# Reading a Nanobody Interface Through Its Mutations

The target is a DUF1236 domain-containing protein from Pseudorhodoplanes.

Target sequence: MILGLPVHAQTTAVSPTGPGLGLTQDHKRTIYREIGSQQPQRVPDGTAMEIGKEIPDSIMLNEMPISVKDQIGLLRDFKSAKLPDEKILIVDPAKRQVVDIVTKDEGTR

Starting nanobody, numbered sequentially rather than by an antibody scheme: QLQLVESGGGLVQAGGSMRLSCAASRNVLIMWDGWHRQAPGKQRELVAKIFFGEPTYADSVKGRFTISRDNTKNTVYLQMNSLKVEDTAVYYCAADLPASTLEYWGQGTQVTVSS

Folding the sequences together gives this model.
Amino acid sequence: MILGLPVHAQTTAVSPTGPGLGLTQDHKRTIYREIGSQQPQRVPDGTAMEIGKEIPDSIMLNEMPISVKDQIGLLRDFKSAKLPDEKILIVDPAKRQVVDIVTKDEGTR
Amino acid sequence: QLQLVESGGGLVQAGGSMRLSCAASRNVLIMWDGWHRQAPGKQRELVAKIFFGEPTYADSVKGRFTISRDNTKNTVYLQMNSLKVEDTAVYYCAADLPASTLEYWGQGTQVTVSS
């Protein structure tokens, strides 16, 4: 049991009320600023990336940058992958499951 | 440790309605939560879940059951309308947390639909 850790106490319990994690516009700007310049990964043809889908084993997951985790505490347990169409996947690494997607338009607005 | 507490079960006549509630004991991020059920002699089956705001329903309950969540109360609800005798089962609340393969389950609540 790891009760009492300050990071845990600061997290507001949010089960998202819409698709994804409920990221704010500021969150999306931070994510795209810190991750958007990463080299995109090649994805298998016909790969449909939607929230809730398991990603193919061939997609490599990158650690969430410390700057992102510090500013957006709810992302501390997730990893990322940048796709060729400039989307950033946020992925639960234990399940390899997409939990949110940030598009270029969303992250640069 | 996360605990899930179901409430709202009981006896109802066919055609009736009932709402189940499942309250989580801690204020943590939940990847999905929802409801399963197990009728006597049958395997436990998914009834409804919410995955990051996206509801999913078993075919047998679509159009009759509605799942919803109140984040301010850490509670997920199952509204069951047009109940049928075959909906009789123990209903279990379940939840999944980030970065874990462990699932958390409530103790279950009996729903009995009489003809």

All structures and outcomes here are computed predictions; none was measured.

## 1. R26→Y and F52→M

What happens when the binder takes R26→Y in CDR1 and F52→M in CDR2? Predicted affinity stays about the same. Neither the start nor this variant can be placed on the target with confidence, so there are no contacts to compare. The start remains the running best.

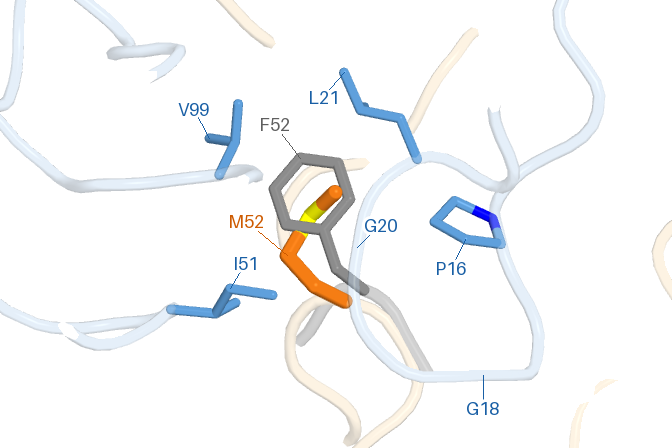
F52→M, with the old side chain gray, the new one orange, and target residues including G20, L21 and V99 blue. Here and below, any dashes link polar atoms that lie close in one sampled model; the text goes by what most predictions agree on, which may be fewer bonds.

## 2. M31→L

Does M31→L, in CDR1, make a difference? The variant scores about level with the start, which is kept. Methionine had no reliable placement, and the branched leucine only grazes target P16, D92, K95 and V99.

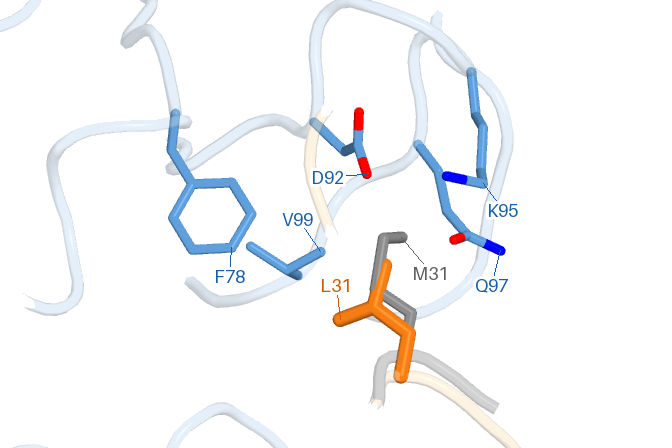
M31→L with target F78, D92, K95, Q97 and V99.

## 3. G53→T

What about giving a CDR2 glycine a side chain, with G53→T? Predicted binding is essentially unchanged. Threonine restricts a backbone more than glycine does, but with the binding mode uncertain before and after, we learn little about the site. The start stays.

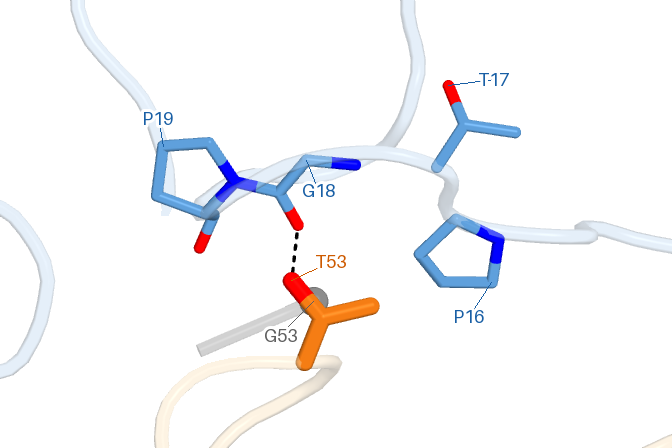
G53→T beside target P16, T17, G18 and P19.

## 4. M31→L and F52→V

What if M31→L comes together with F52→V in CDR2? The pair is predicted to boost binding, and becomes the running best.

A defined interface now appears. Binder L31 rests against target F78, D92, K95 and V99, while binder V52 lies against target G20 and shares a backbone-to-backbone hydrogen bond with it. Valine may let the backbones approach where phenylalanine was too bulky. Since M31→L alone changed little, F52→V matters here, though we cannot tell whether it would suffice alone.

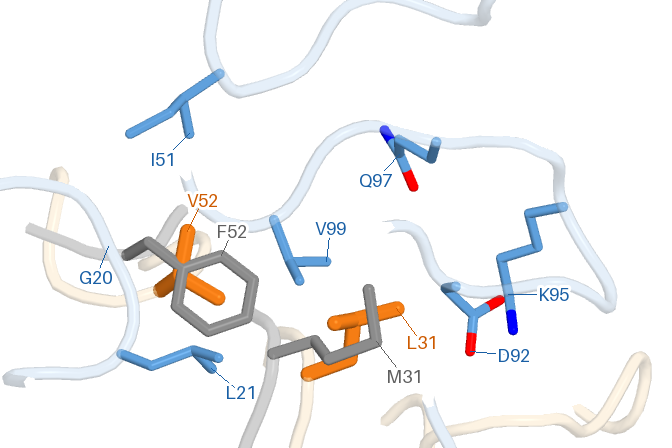
M31→L and F52→V with target residues including G20, D92, K95 and V99.

## 5. F51→P and V52→L

How does CDR2 respond to F51→P with V52→L? Predicted affinity decreases, and neither is kept.

Binder F51 had lain against target I51, G52 and Q97, next to the bond from binder V52 to target G20. Now the nanobody has no dependable placement. Proline removes an aromatic ring and a backbone NH, and leucine needs more room than valine; either could be responsible.

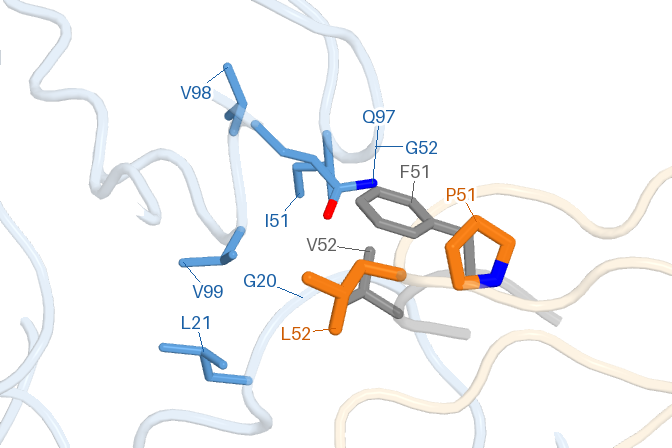
F51→P and V52→L with target residues including G20, I51, G52 and Q97.

## 6. T101→K

What does a positive charge in CDR3, T101→K, do? The variant scores on a par with the running best and is set aside. Threonine brushed target A94, and the longer lysine settles against it. Alanine offers little surface and no charge, which may be why the closer contact counts for so little.

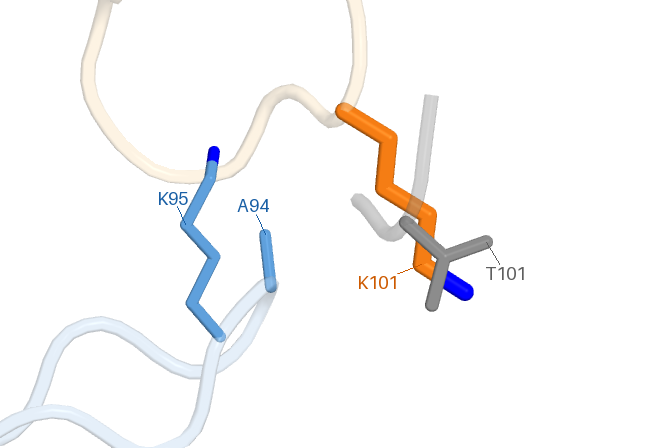
T101→K beside target A94 and K95.

## 7. W32→Q

What follows from W32→Q, which trades a large CDR1 ring for a polar amide? Predicted affinity increases sharply, giving a new running best.

Neither residue holds a steady contact with the target, so direct contacts do not explain the gain. The changes show up in CDR3: binder A99 now meets target P93, and binder S100 loses a backbone hydrogen bond to target K95. Perhaps removing the bulky ring lets the binder's loops settle differently.

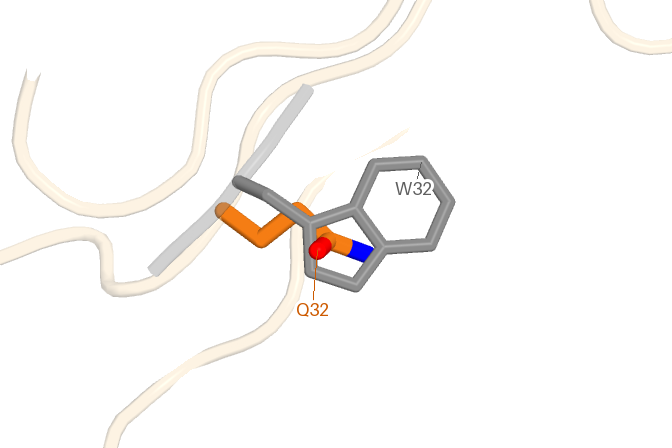
W32→Q, with no target residue near enough to draw.

## 8. P98→E

How does P98→E fare in CDR3? It is predicted to destabilize the complex severely, so proline stays.

The proline ring had leaned on target F78, and with glutamate the whole binding mode becomes uncertain. The mutation plausibly loosens the loop while putting a negative charge near an aromatic ring and the target's acidic D77 and D92.

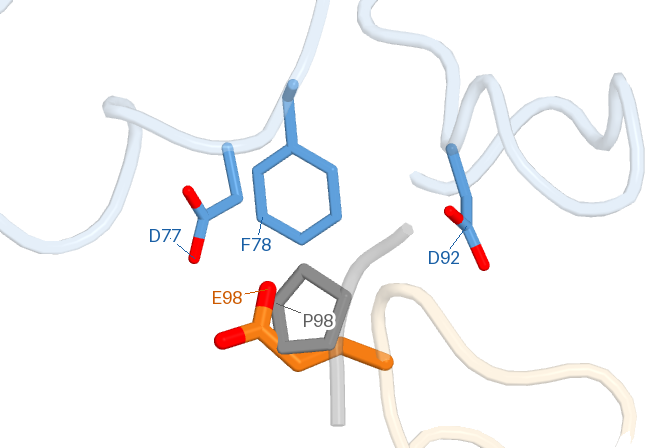
P98→E with target D77, F78 and D92.

## 9. E54→I

What if CDR2 swaps a charge for a hydrocarbon, with E54→I? This variant scores far above the running best and replaces it.

Glutamate lay against target P19 alone, whereas isoleucine reaches both P19 and I51 of the target. These loop residues are nonpolar, so isoleucine can probably cover them without the cost of pulling water away from a carboxylate.

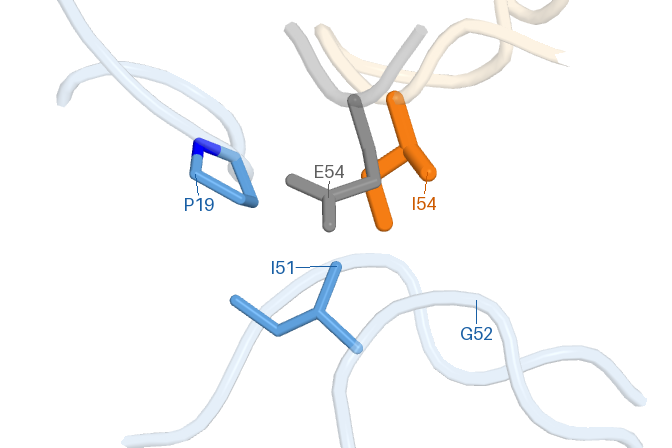
E54→I with target P19, I51 and G52.

## 10. D96→P

What is the effect of D96→P in CDR3? It is predicted to diminish binding greatly, and is dropped.

Aspartate sat against target K95 and formed a salt bridge with it. Proline makes no lasting target contact, and binder L31 loses its hold on that lysine too. The charge pair may help position the lysine, although proline could also distort the loop.

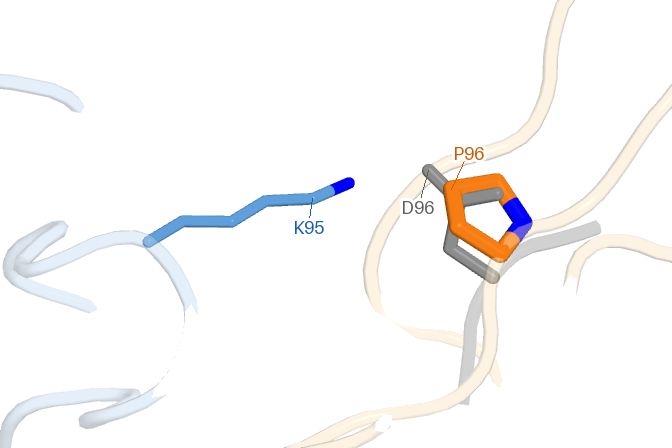
D96→P beside target K95.

## 11. V52→M

Where does a longer CDR2 side chain, V52→M, rank? It scores below the running best, so valine stays.

Methionine preserves the backbone bond to target G20 and the contacts with G20 and V99, and adds target L21. Binder F51 also gains target V98. However, binder L31 comes away from target F78 and V99, suggesting that extra bulk here shifts the binder at the expense of CDR1.

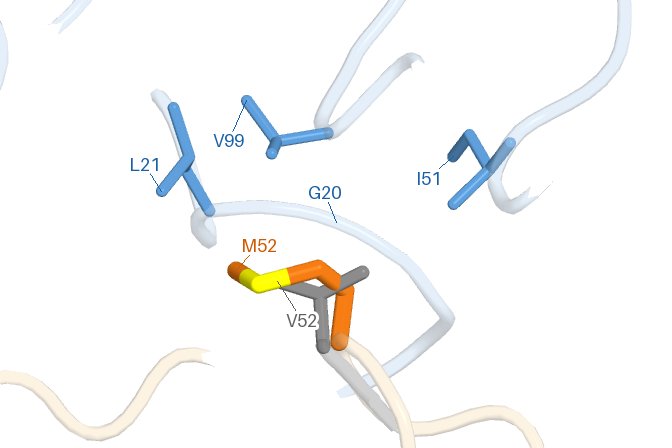
V52→M with target G20, L21, I51 and V99.

## 12. I54→N

What does a neutral, polar residue do in CDR2, as in I54→N? Predicted affinity decreases, and isoleucine is retained.

Asparagine only skims target P19 and I51, which isoleucine had covered, and binder L31 loses contact with target K95. Being uncharged is apparently not enough; this patch seems to favor nonpolar surface.

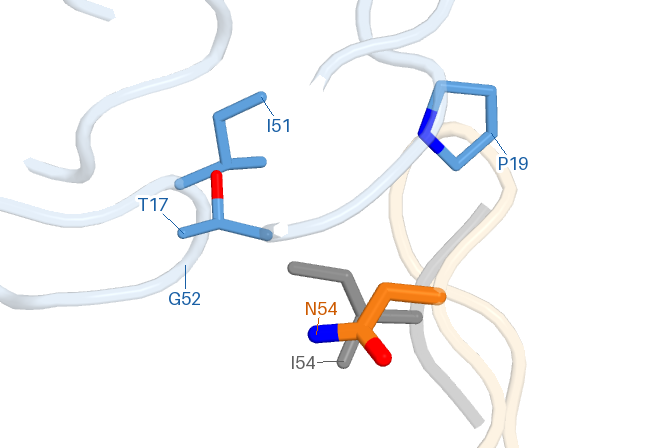
I54→N with target T17, P19, I51 and G52.

## 13. G53→L

And what of G53→L, one position earlier? It is predicted to destabilize the complex, and is not kept.

Glycine lightly touched target G18 and P19, while leucine presses on target T17 and G18, so the contacts alone do not explain the loss. The turn may prefer glycine's small size or flexibility. Threonine was neutral here, but in a design with no settled interface to disturb.

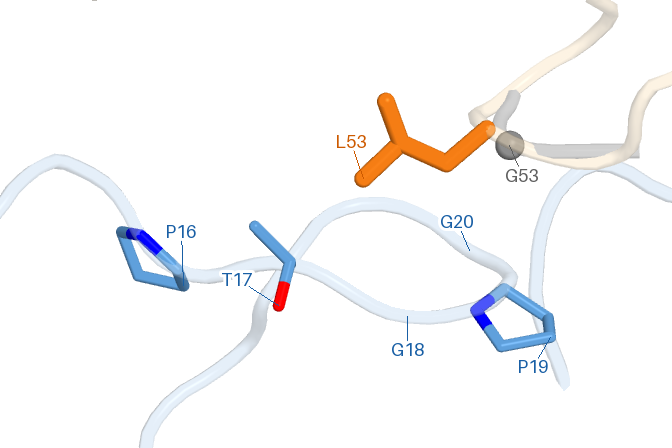
G53→L beside the target stretch from P16 to G20.

## 14. T56→N and L102→D

What comes of pairing T56→N in CDR2 with L102→D in CDR3? Predicted affinity holds about steady, and the running best is unchanged. Neither position engages the target consistently before or after, which probably explains why even a new charge is tolerated.

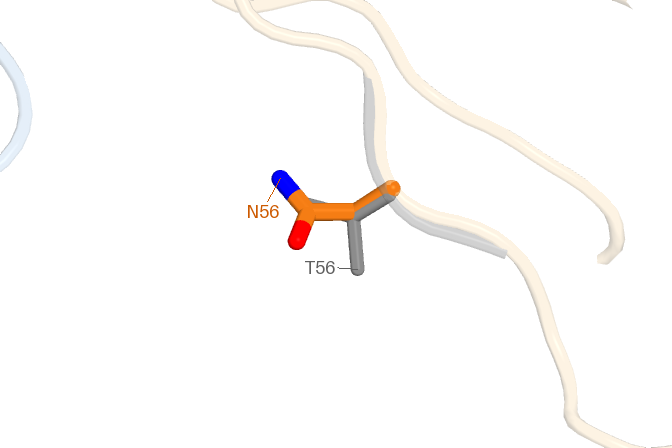
T56→N, with the old binder laid onto the new pose and no target residue near enough to draw.

## 15. Q32→E

What happens when Q32→E turns a CDR1 amide into an acid? The variant scores about even with the running best, so glutamine stays.

Glutamine barely reached target K95, and glutamate forms a salt bridge with it. That lysine already pairs with binder D96, so a further bridge may only repay the cost of shedding water.

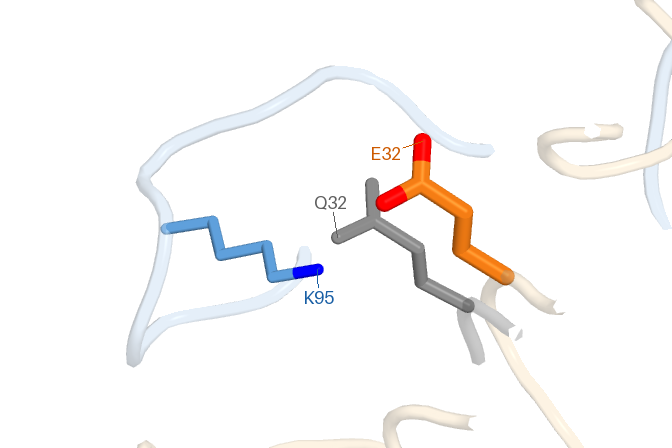
Q32→E beside target K95.

## 16. I54→D

How does a short acid perform in CDR2, with I54→D? It is predicted to diminish binding, and is set aside.

Aspartate keeps target P19 but loses target I51, and binder L31 and D96 no longer pack against target K95. Glutamate, asparagine and aspartate all rank below isoleucine, which supports a hydrophobic preference at this position.

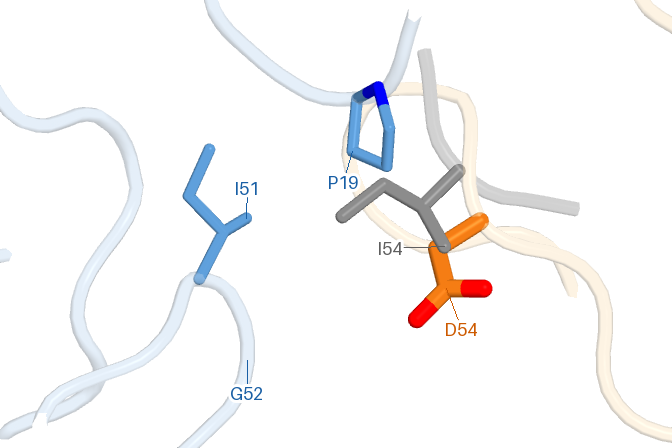
I54→D with target P19, I51 and G52.

## 17. V52→E and D96→W

What should we expect from V52→E in CDR2 with D96→W in CDR3? Predicted affinity decreases steeply, and both are discarded.

Valine had engaged target G20 and V99, and aspartate had paired with target K95; the variant finds no convincing position. One mutation brings charge to a largely nonpolar site and the other removes a salt-bridge partner, but their shares of the loss cannot be separated.

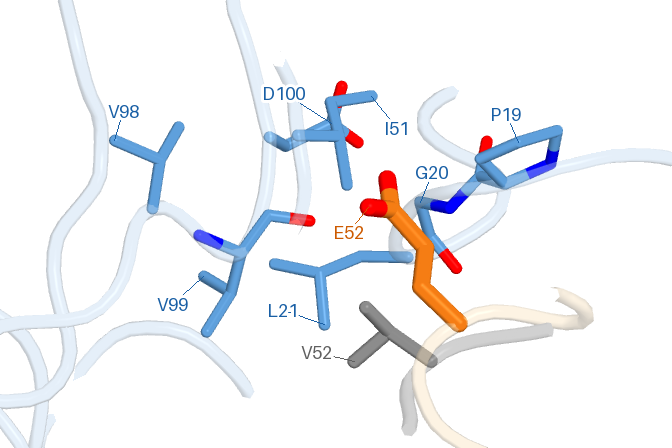
V52→E, with the variant laid onto the earlier design's pose, among target residues including G20, L21 and V99.

## 18. F51→T

What does F51→T, a change from aromatic to small and polar, do in CDR2? The variant scores far below the running best, so phenylalanine stays.

The ring spanned target G52 and the strand residues Q97 and V99. Threonine just grazes Q97, and binder L31 loses target F78. The broad ring therefore seems both to cover the strand and to help seat CDR1.

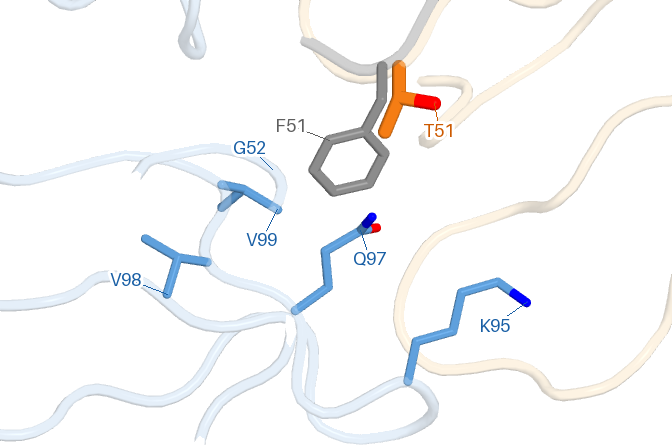
F51→T with target residues including G52, Q97 and V99.

## What this target wants

The best design overall comes from variant 9. It carries M31→L, W32→Q, F52→V and E54→I, and scores far above the start.

Final sequence: QLQLVESGGGLVQAGGSMRLSCAASRNVLILQDGWHRQAPGKQRELVAKIFVGIPTYADSVKGRFTISRDNTKNTVYLQMNSLKVEDTAVYYCAADLPASTLEYWGQGTQVTVSS

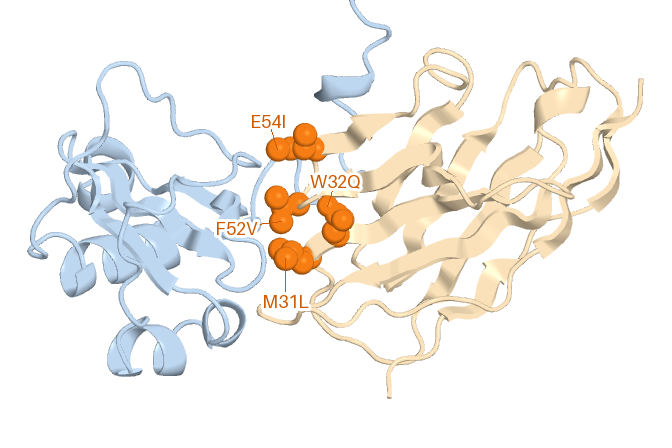
The final complex, with the target pale blue, the binder pale orange, and side chains that differ from the start as orange spheres.

The predictions favor a mostly nonpolar binding surface with well-placed polar links. In CDR1, binder L29 and L31 meet target F78, with L31 also reaching target D92, K95 and V99. In CDR2, the preferences are an aromatic ring at 51 over the target's strand, a compact valine at 52 whose backbone bonds to target G20, glycine at 53, and a hydrophobic residue at 54 across target P19 and I51.

In CDR3, the predictions favor an acid at 96 to pair with target K95, and proline at 98 against target F78. Binder A99 adds contacts with target D77 and P93 and a backbone hydrogen bond to target D92.

They argue against tryptophan at binder position 32, extra bulk at 52 or 53, polar residues at 54, and giving up binder F51, D96 or P98. An added contact does not guarantee higher predicted affinity, so judge each mutation by what happens across the whole interface.